# Reading a minibinder interface, change by change

The target is an AraC family ligand binding domain-containing protein from Tetragenococcus halophilus, or possibly one domain of it.

Target sequence: MLMTQYEMITPNKNYPFKLFEFNSEDPSRLILPHWHNSVEILLCLEGVLEIRLSQSTFHLTEGDVYLINSNIIHSTRTPRPGHVFVLQVPLEFVQQCTENNYGKQIYFQGDLSNNNKIQQDLLAVRQLDRYNDLASHAFVFAKVYELFSHLLTTEVINGPIIKETETVKKLDQLSEINSFIQKHYQENLTLEVVARHFNYNASYFSRFYKRFMGISFT

The site combines the target's N-terminal strand and nearby residues with a helical patch near its C-terminus. The starting binder, a 67-residue minibinder, pairs its first strand with the target's strand and rests its helices against the patch.

Starting binder sequence: MTKIEKFMMGVLRYFGLDDDDDDDMQAFFMIEKDGDNYTLTVLVFDKEGERVYRANTAELEEIIRKL

Predicted complex (target, then binder):
Amino acid sequence: MLMTQYEMITPNKNYPFKLFEFNSEDPSRLILPHWHNSVEILLCLEGVLEIRLSQSTFHLTEGDVYLINSNIIHSTRTPRPGHVFVLQVPLEFVQQCTENNYGKQIYFQGDLSNNNKIQQDLLAVRQLDRYNDLASHAFVFAKVYELFSHLLTTEVINGPIIKETETVKKLDQLSEINSFIQKHYQENLTLEVVARHFNYNASYFSRFYKRFMGISFT
Amino acid sequence: MTKIEKFMMGVLRYFGLDDDDDDDMQAFFMIEKDGDNYTLTVLVFDKEGERVYRANTAELEEIIRKL
């Protein structure tokens, strides 16, 4: 049985984010089903990126943007030559931007392709990272904060940050899953605990996310 | 860092993958259990392509012990 993979994200040297690009001239660019607690945002610069979630498959073309919320199992491939920019934001930073409401009352829309402000934010982050001087490092922080401002303004699931009884209950269920995962990290570390951690996350997130997205998407 | 994250950093050090000269590197962890035997696989993607590293039960227990 193919096990779901955990991605260990090592941030860039100059800030807590991980930024990278890949070109599909390497046909082995198939990333198998995996998860991580960082929020991941992908911008297709050229060609096609296929993103598979438990219930859905999305194809990004030039200019399209997709956001993967924390701990969501996903896989990606480039079925044709393409170029993709990836920004991975650690959960701690996302919690700062959301006053610790992320995973409770706040989750973000996946398909961001119709939001030109977010597209421009990502392009700016990419360009600033390439300059790689002290001022540019500070501007990367500023631009990522601006990206989250735009996410919070228009891209929170079910609109602005509001408390509707049904939506709050579903977000609370996802928050409970995240809390349960954190509690398992506190156990004494054995190989059984490590293995159970990977298997538990895959099972719980797949079931709860499927229910959450099926109810609130329509 | 959580205990699981410390373990994974320990695995990266065990394989000499804690070098920070390639910001494009991605590392994916998978652990399989067969009876009392464990196999941890690390898939690494970087500019040089895909590489695979594996550790058995004894190696993993040593990594845990050194944490």

All structures and binding outcomes here are computed, and none has been measured. Each trial changes the baseline, the best binder so far, and is compared with it.

## Trial 1

With phenylalanine 28 changed to tyrosine and tyrosine 38 to glycine, which way does binding move?

Prediction: Downward; binding deteriorates. In the baseline, Phe28 on the binder's first strand packs against target Gln5, Glu7, Ile31 and His34, while Tyr38 on its second strand covers target Leu191 and Ala195. The variant has no reliable pose. The added hydroxyl may fit poorly, or glycine may strip away packing and loosen the strand. The baseline stays.

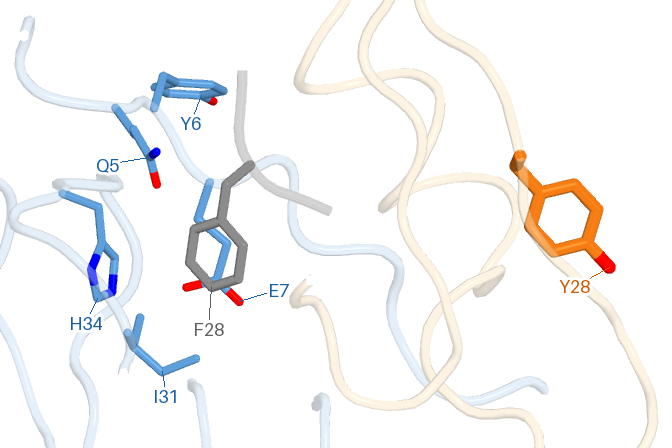
Phenylalanine 28 to tyrosine, overlaid on the earlier pose near target Gln5, Glu7, Ile31 and His34, with the old side chain gray, the new one orange and target residues blue. In every panel, a dashed line is a polar contact in that particular model; the discussion ignores those that don't recur across predictions.

## Trial 2

Would changing threonine 2 to methionine and glutamine 26 to phenylalanine be a step backward?

Prediction: Yes, binding worsens. The binder's loop residue Thr2 lies against target Tyr185, and its strand residue Gln26 hydrogen-bonds to target Glu7 and Arg29 while packing against Phe20. Phenylalanine cannot make those hydrogen bonds, a plausible cost, but the variant's placement is uncertain and either change could be responsible. Neither is kept.

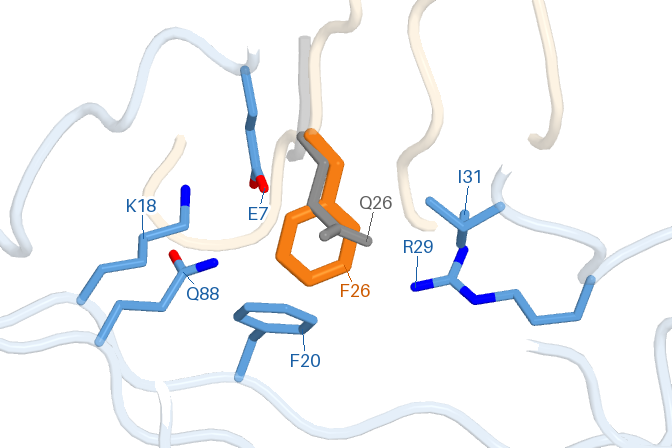
Glutamine 26 to phenylalanine, overlaid on the earlier pose near target Glu7, Phe20 and Arg29.

## Trial 3

Does changing isoleucine 4 to leucine and isoleucine 31 to phenylalanine affect binding?

Prediction: It seems to; binding improves. On the binder's first strand, Phe31 keeps isoleucine's contacts with target Ala195 and Phe198 and also reaches Val194. In the first helix, Leu4 keeps target Tyr185 and His197 but lets go of Val194. Binder Lys3 also replaces Phe7 against target Leu189. The larger ring may fill the hydrophobic patch better, though its effect is not isolated. Both changes enter the baseline.

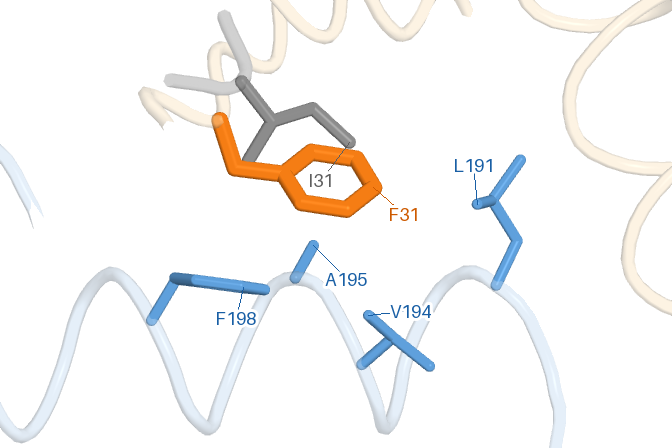
Isoleucine 31 to phenylalanine, with target Leu191, Val194, Ala195 and Phe198.

## Trial 4

In which direction, if any, does changing glutamine 26 to arginine move binding?

Prediction: Upward; binding improves. The binder's Gln26 hydrogen bonds to target Glu7 and Arg29 give way to a salt bridge with Glu7, and packing against Phe20 remains. Arginine probably suits this spot because its long stem can lie on the ring while its positive tip meets the acid. The gain comes despite binder Tyr38 losing contact with target Glu192. Arg26 is carried forward.

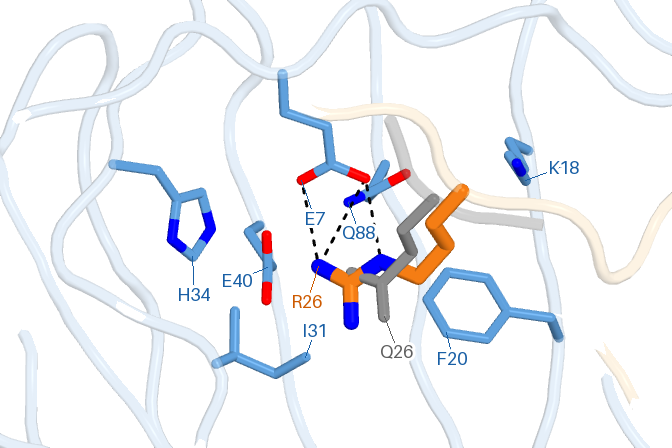
Glutamine 26 to arginine, with target Glu7, Lys18 and Phe20.

## Trial 5

Is changing methionine 8 to leucine and methionine 30 to arginine a step backward?

Prediction: No, a step forward. Leu8, in the binder's first helix, still packs against target Tyr6 and Met8 but loses Phe198 in this model. Strand residue Arg30 only grazes target Met3 and Gln5, as methionine did, along with Leu2. Nearby, binder Leu4 gains target Val194 but loses Phe198, and binder Phe7 regains target Leu189 as Ile64 leaves it. These exchanges do not clearly explain the gain. Both changes are kept.

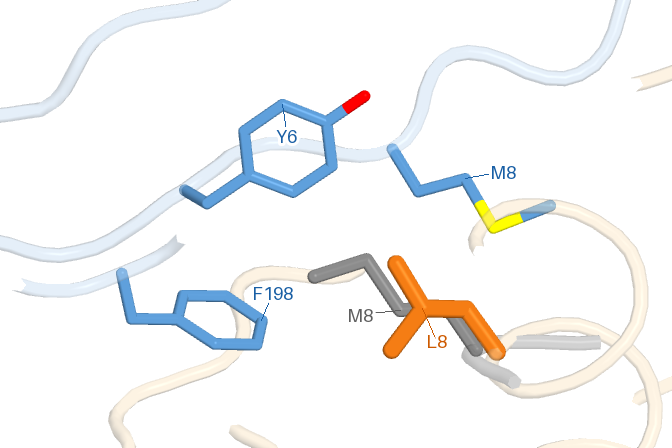
Methionine 8 to leucine in the binder, with target Tyr6, Met8 and Phe198.

## Trial 6

Does changing glutamate 5 to isoleucine and arginine 30 to methionine make a difference to binding?

Prediction: It seems to; binding weakens sharply. Binder Glu5, in the first helix, and Arg30 have only glancing contacts, whereas Ile5 packs against target Met8 and Met30 against target Met3. Binder Asp21 even gains a salt bridge with target Lys13. The contacts do not account for the loss, though these edge positions may prefer charged, water-exposed side chains. The baseline stands.

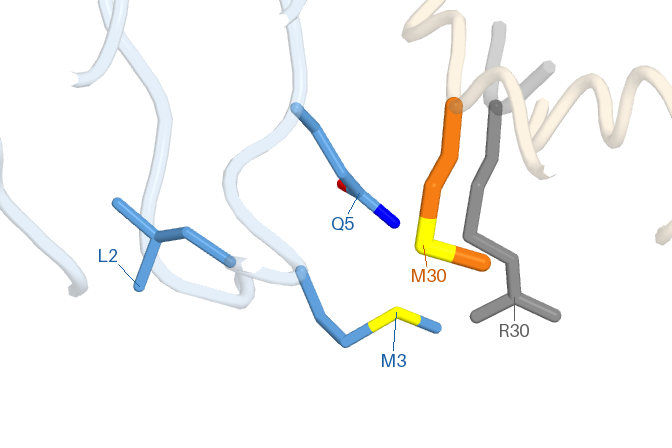
Arginine 30 to methionine, with target Leu2, Met3 and Gln5.

## Trial 7

Which way does binding go when leucine 4 is changed to isoleucine and aspartate 24 to serine?

Prediction: Upward; binding improves. Back at binder position 4, isoleucine keeps leucine's contacts with target Val194 and His197 and adds Val193. In the binder's loop, Asp24 brushes target Phe20 and Glu21, and Ser24 only Phe20. Closer helix packing could help, as could removing a negative charge near Glu21. Both changes join the baseline.

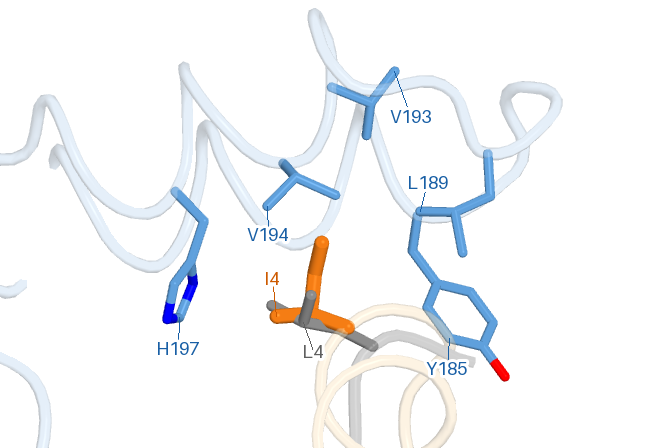
Leucine 4 to isoleucine, with target Val193, Val194 and His197.

## Trial 8

Would changing phenylalanine 45 to glutamine set the binder back?

Prediction: Yes, binding worsens. Phe45, on the binder's second strand, packs against Ile31 in a target loop, which Gln45 scarcely reaches. As this is the only change, the likely lesson is that a polar amide replaces the ring's hydrophobic surface poorly. Phe45 stays.

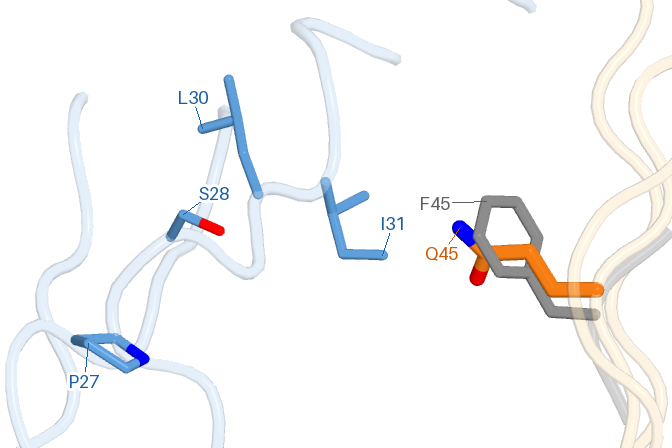
Phenylalanine 45 to glutamine, with target Pro27, Ser28, Leu30 and Ile31.

## Trial 9

Is binding affected by changing glycine 10 to alanine together with phenylalanine 45 to glutamine?

Prediction: It seems so; binding weakens. Alanine generally favors helices, but neither residue at position 10 of the binder's first helix holds a steady target contact. Gln45 merely skims target Arg29, Leu30 and Ile31, so the lost ring packing probably matters again. Neither change is kept.

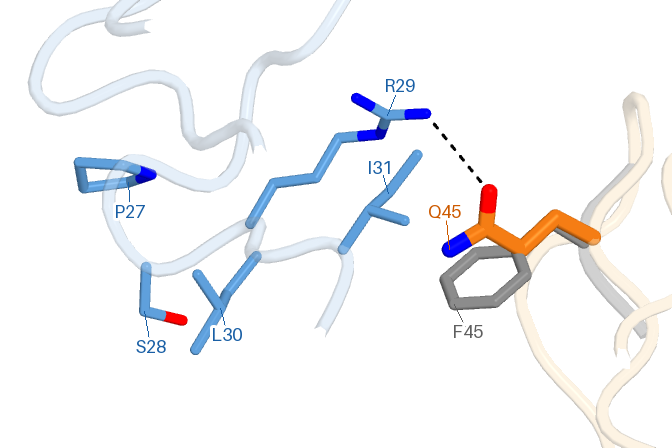
Phenylalanine 45 to glutamine, with target Arg29, Leu30 and Ile31.

## Trial 10

For lysine 3 to leucine with phenylalanine 45 to glutamine, what is the direction of any change in binding?

Prediction: Downward; binding deteriorates. In the binder's first helix, Lys3 hydrogen-bonds to the backbone of target Glu187. Leu3 instead packs against target Tyr185, Gln186 and Leu189, while binder Phe7 loses Leu189. Gln45 has only slight contact with target Leu30 and Ile31. Since Gln45 is unfavorable alone, Leu3 may be harmless, but it does not make up the loss. The baseline holds.

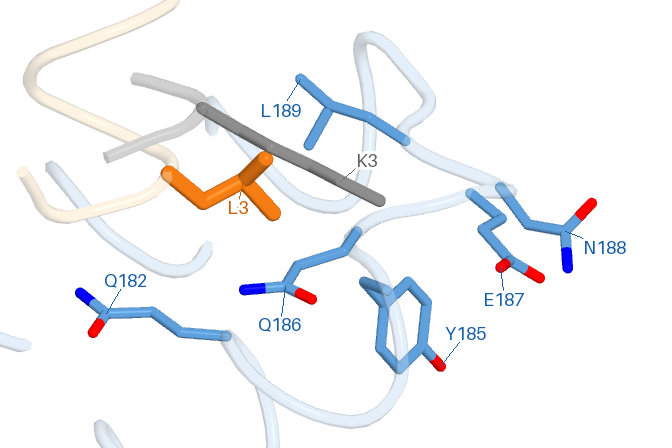
Lysine 3 to leucine, with target Tyr185, Gln186, Glu187 and Leu189.

## Trial 11

Would phenylalanine 45 to glutamine with glutamate 48 to lysine be a step backward?

Prediction: Yes, binding worsens. Binder loop position 48 has no lasting target contact with either charge, and Gln45 just brushes target Arg29 and Ile31. The charge reversal appears unable to compensate for the missing ring. Both changes are dropped.

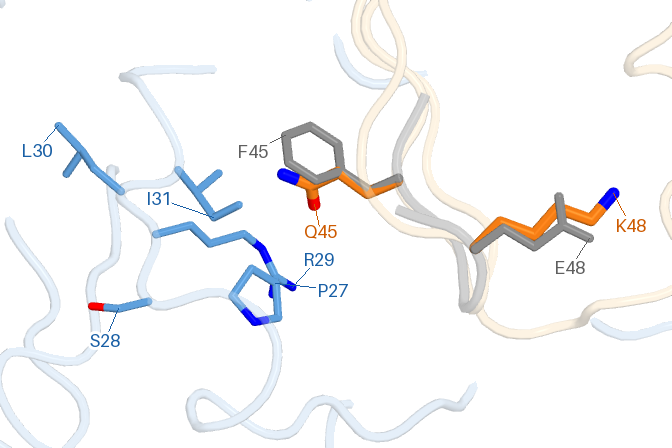
Phenylalanine 45 to glutamine and glutamate 48 to lysine, with target Pro27 through Ile31.

## Trial 12

Does changing glutamate 5 to glutamine and tyrosine 38 to aspartate alter binding?

Prediction: It seems to; binding weakens. Binder position 5 remains marginal, but the pose shifts, and Asp38 meets target Phe180 where Tyr38 covered Leu191. Binder Ile4 leaves target Val194 and His197 for Leu174 and Ile177, and binder Lys3 trades its hydrogen bond to target Glu187 for packing against Ile181. A short, charged side chain plausibly suits Leu191 poorly, although Gln5 may contribute. The baseline is unchanged.

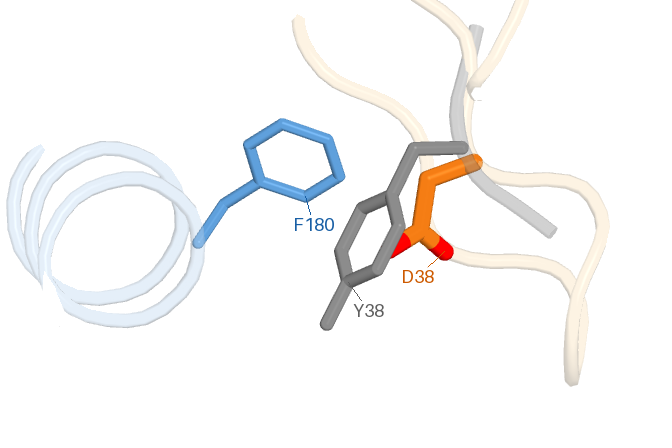
Tyrosine 38 to aspartate near target Phe180, with the old binder overlaid on the new pose.

## Trial 13

Which way does binding move with arginine 26 changed to glutamate?

Prediction: Steeply downward; binding deteriorates greatly. Binder Arg26 forms a salt bridge with target Glu7 and lies against Phe20, while the variant yields no dependable pose. Glutamate would put acid beside acid, so repulsion is the likely cause. This fits arginine outperforming neutral glutamine here. Arg26 remains.

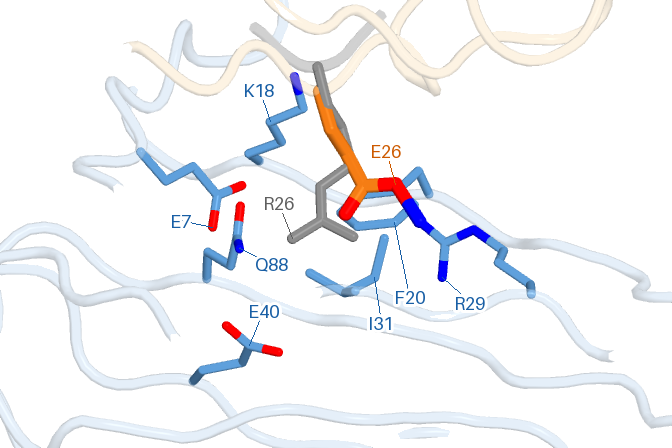
Arginine 26 to glutamate, with target Glu7, Phe20 and Glu40.

## Trial 14

Would changing phenylalanine 28 to histidine and phenylalanine 31 to leucine be a step backward?

Prediction: Yes, binding worsens greatly. Binder His28 keeps target Gln5, Glu7 and His34 and adds a hydrogen bond to Gln5, but loses target Ile31. Binder Leu31 still touches target Val194, Ala195 and Phe198, but loses Phe31's packing against Met3 and its backbone pairing with Met3 and Thr4. Elsewhere, binder Asp23 gains a backbone hydrogen bond with target Lys18, and binder Glu50 a salt bridge with target Arg29. These apparently cannot offset the lost packing and pairing, though the two changes cannot be separated. Both phenylalanines stay.

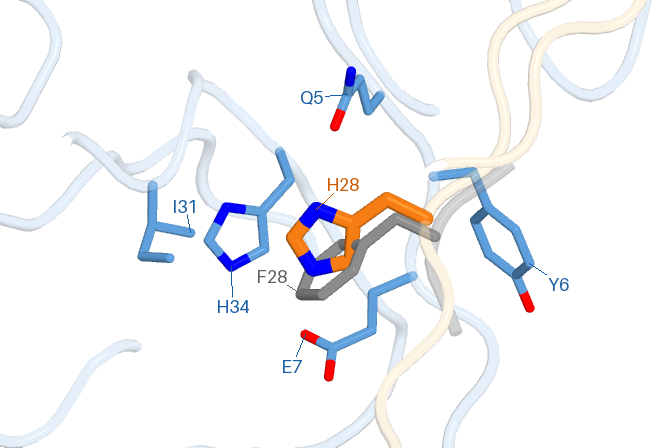
Phenylalanine 28 to histidine, with target Gln5, Glu7, Ile31 and His34.

## Trial 15

Does changing leucine 8 to tyrosine and arginine 30 to histidine affect binding?

Prediction: It seems to; binding weakens. In this baseline, binder Leu8 packs against target Tyr6, Met8 and Phe198, and Tyr8 loses Phe198. Binder His30 trades arginine's contact with target Leu2 for Met3 and a hydrogen bond to the Thr4 backbone. Binder Phe29 leaves target Phe198 for Tyr6, and binder Leu12 loses target Met8. The bulky tyrosine may disrupt this hydrophobic cluster, but His30 could share the responsibility. Neither is kept.

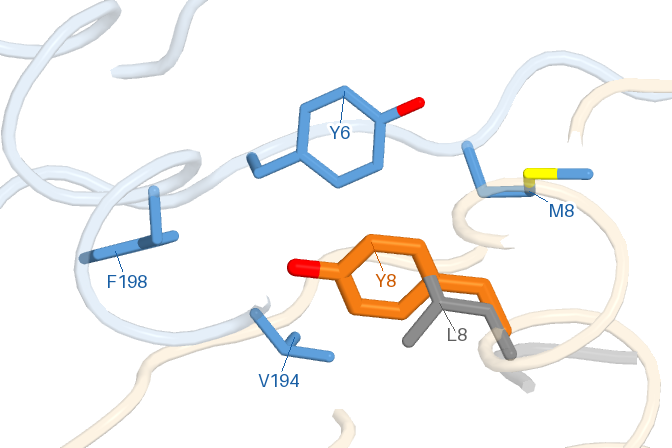
Leucine 8 to tyrosine, with target Tyr6, Met8, Val194 and Phe198.

## What this target wants

The best design comes from trial 7. It has a confidently modelled interface and is predicted to bind far better than the start, from which it differs by Leu8, Ser24, Arg26, Arg30 and Phe31.

Final binder sequence: MTKIEKFLMGVLRYFGLDDDDDDSMRAFFRFEKDGDNYTLTVLVFDKEGERVYRANTAELEEIIRKL

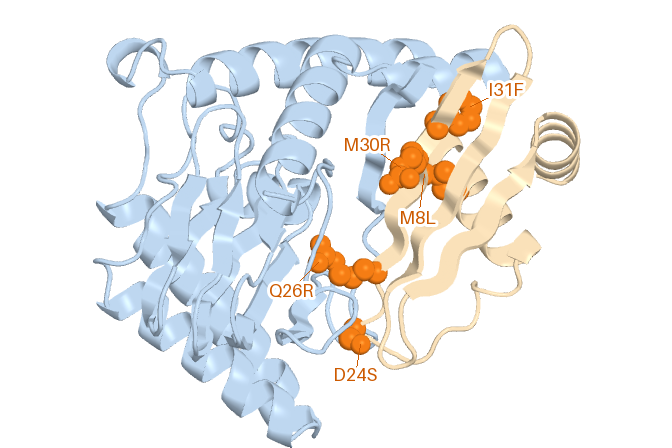
The final complex, with the target pale blue, the binder pale orange and side chains that differ from the start as orange spheres.

The predictions favor a binder strand whose backbone, at positions 27, 29, 31 and 33, pairs with the target's N-terminal strand. Its clearest side-chain needs, each tested alone, are a positive arginine at 26 facing target Glu7 and a hydrophobic ring at 45 against target Ile31.

Evidence from paired changes favors binder Phe28 against target Ile31 and His34, Phe31 against target Val194, Ala195 and Phe198, and Tyr38 over target Leu191. It also favors aliphatic side chains at binder positions 4 and 8, with Arg30 and Ser24 at the edge. Binder Phe7, Phe29, Leu60 and Ile64 add hydrophobic packing but go untested.

The predictions argue against an acid at 26, glutamine at 45 and, less certainly, small or polar replacements for the rings at 28, 31 and 38. Added contacts alone are a poor guide, since several variants gain them and are still predicted to bind more weakly.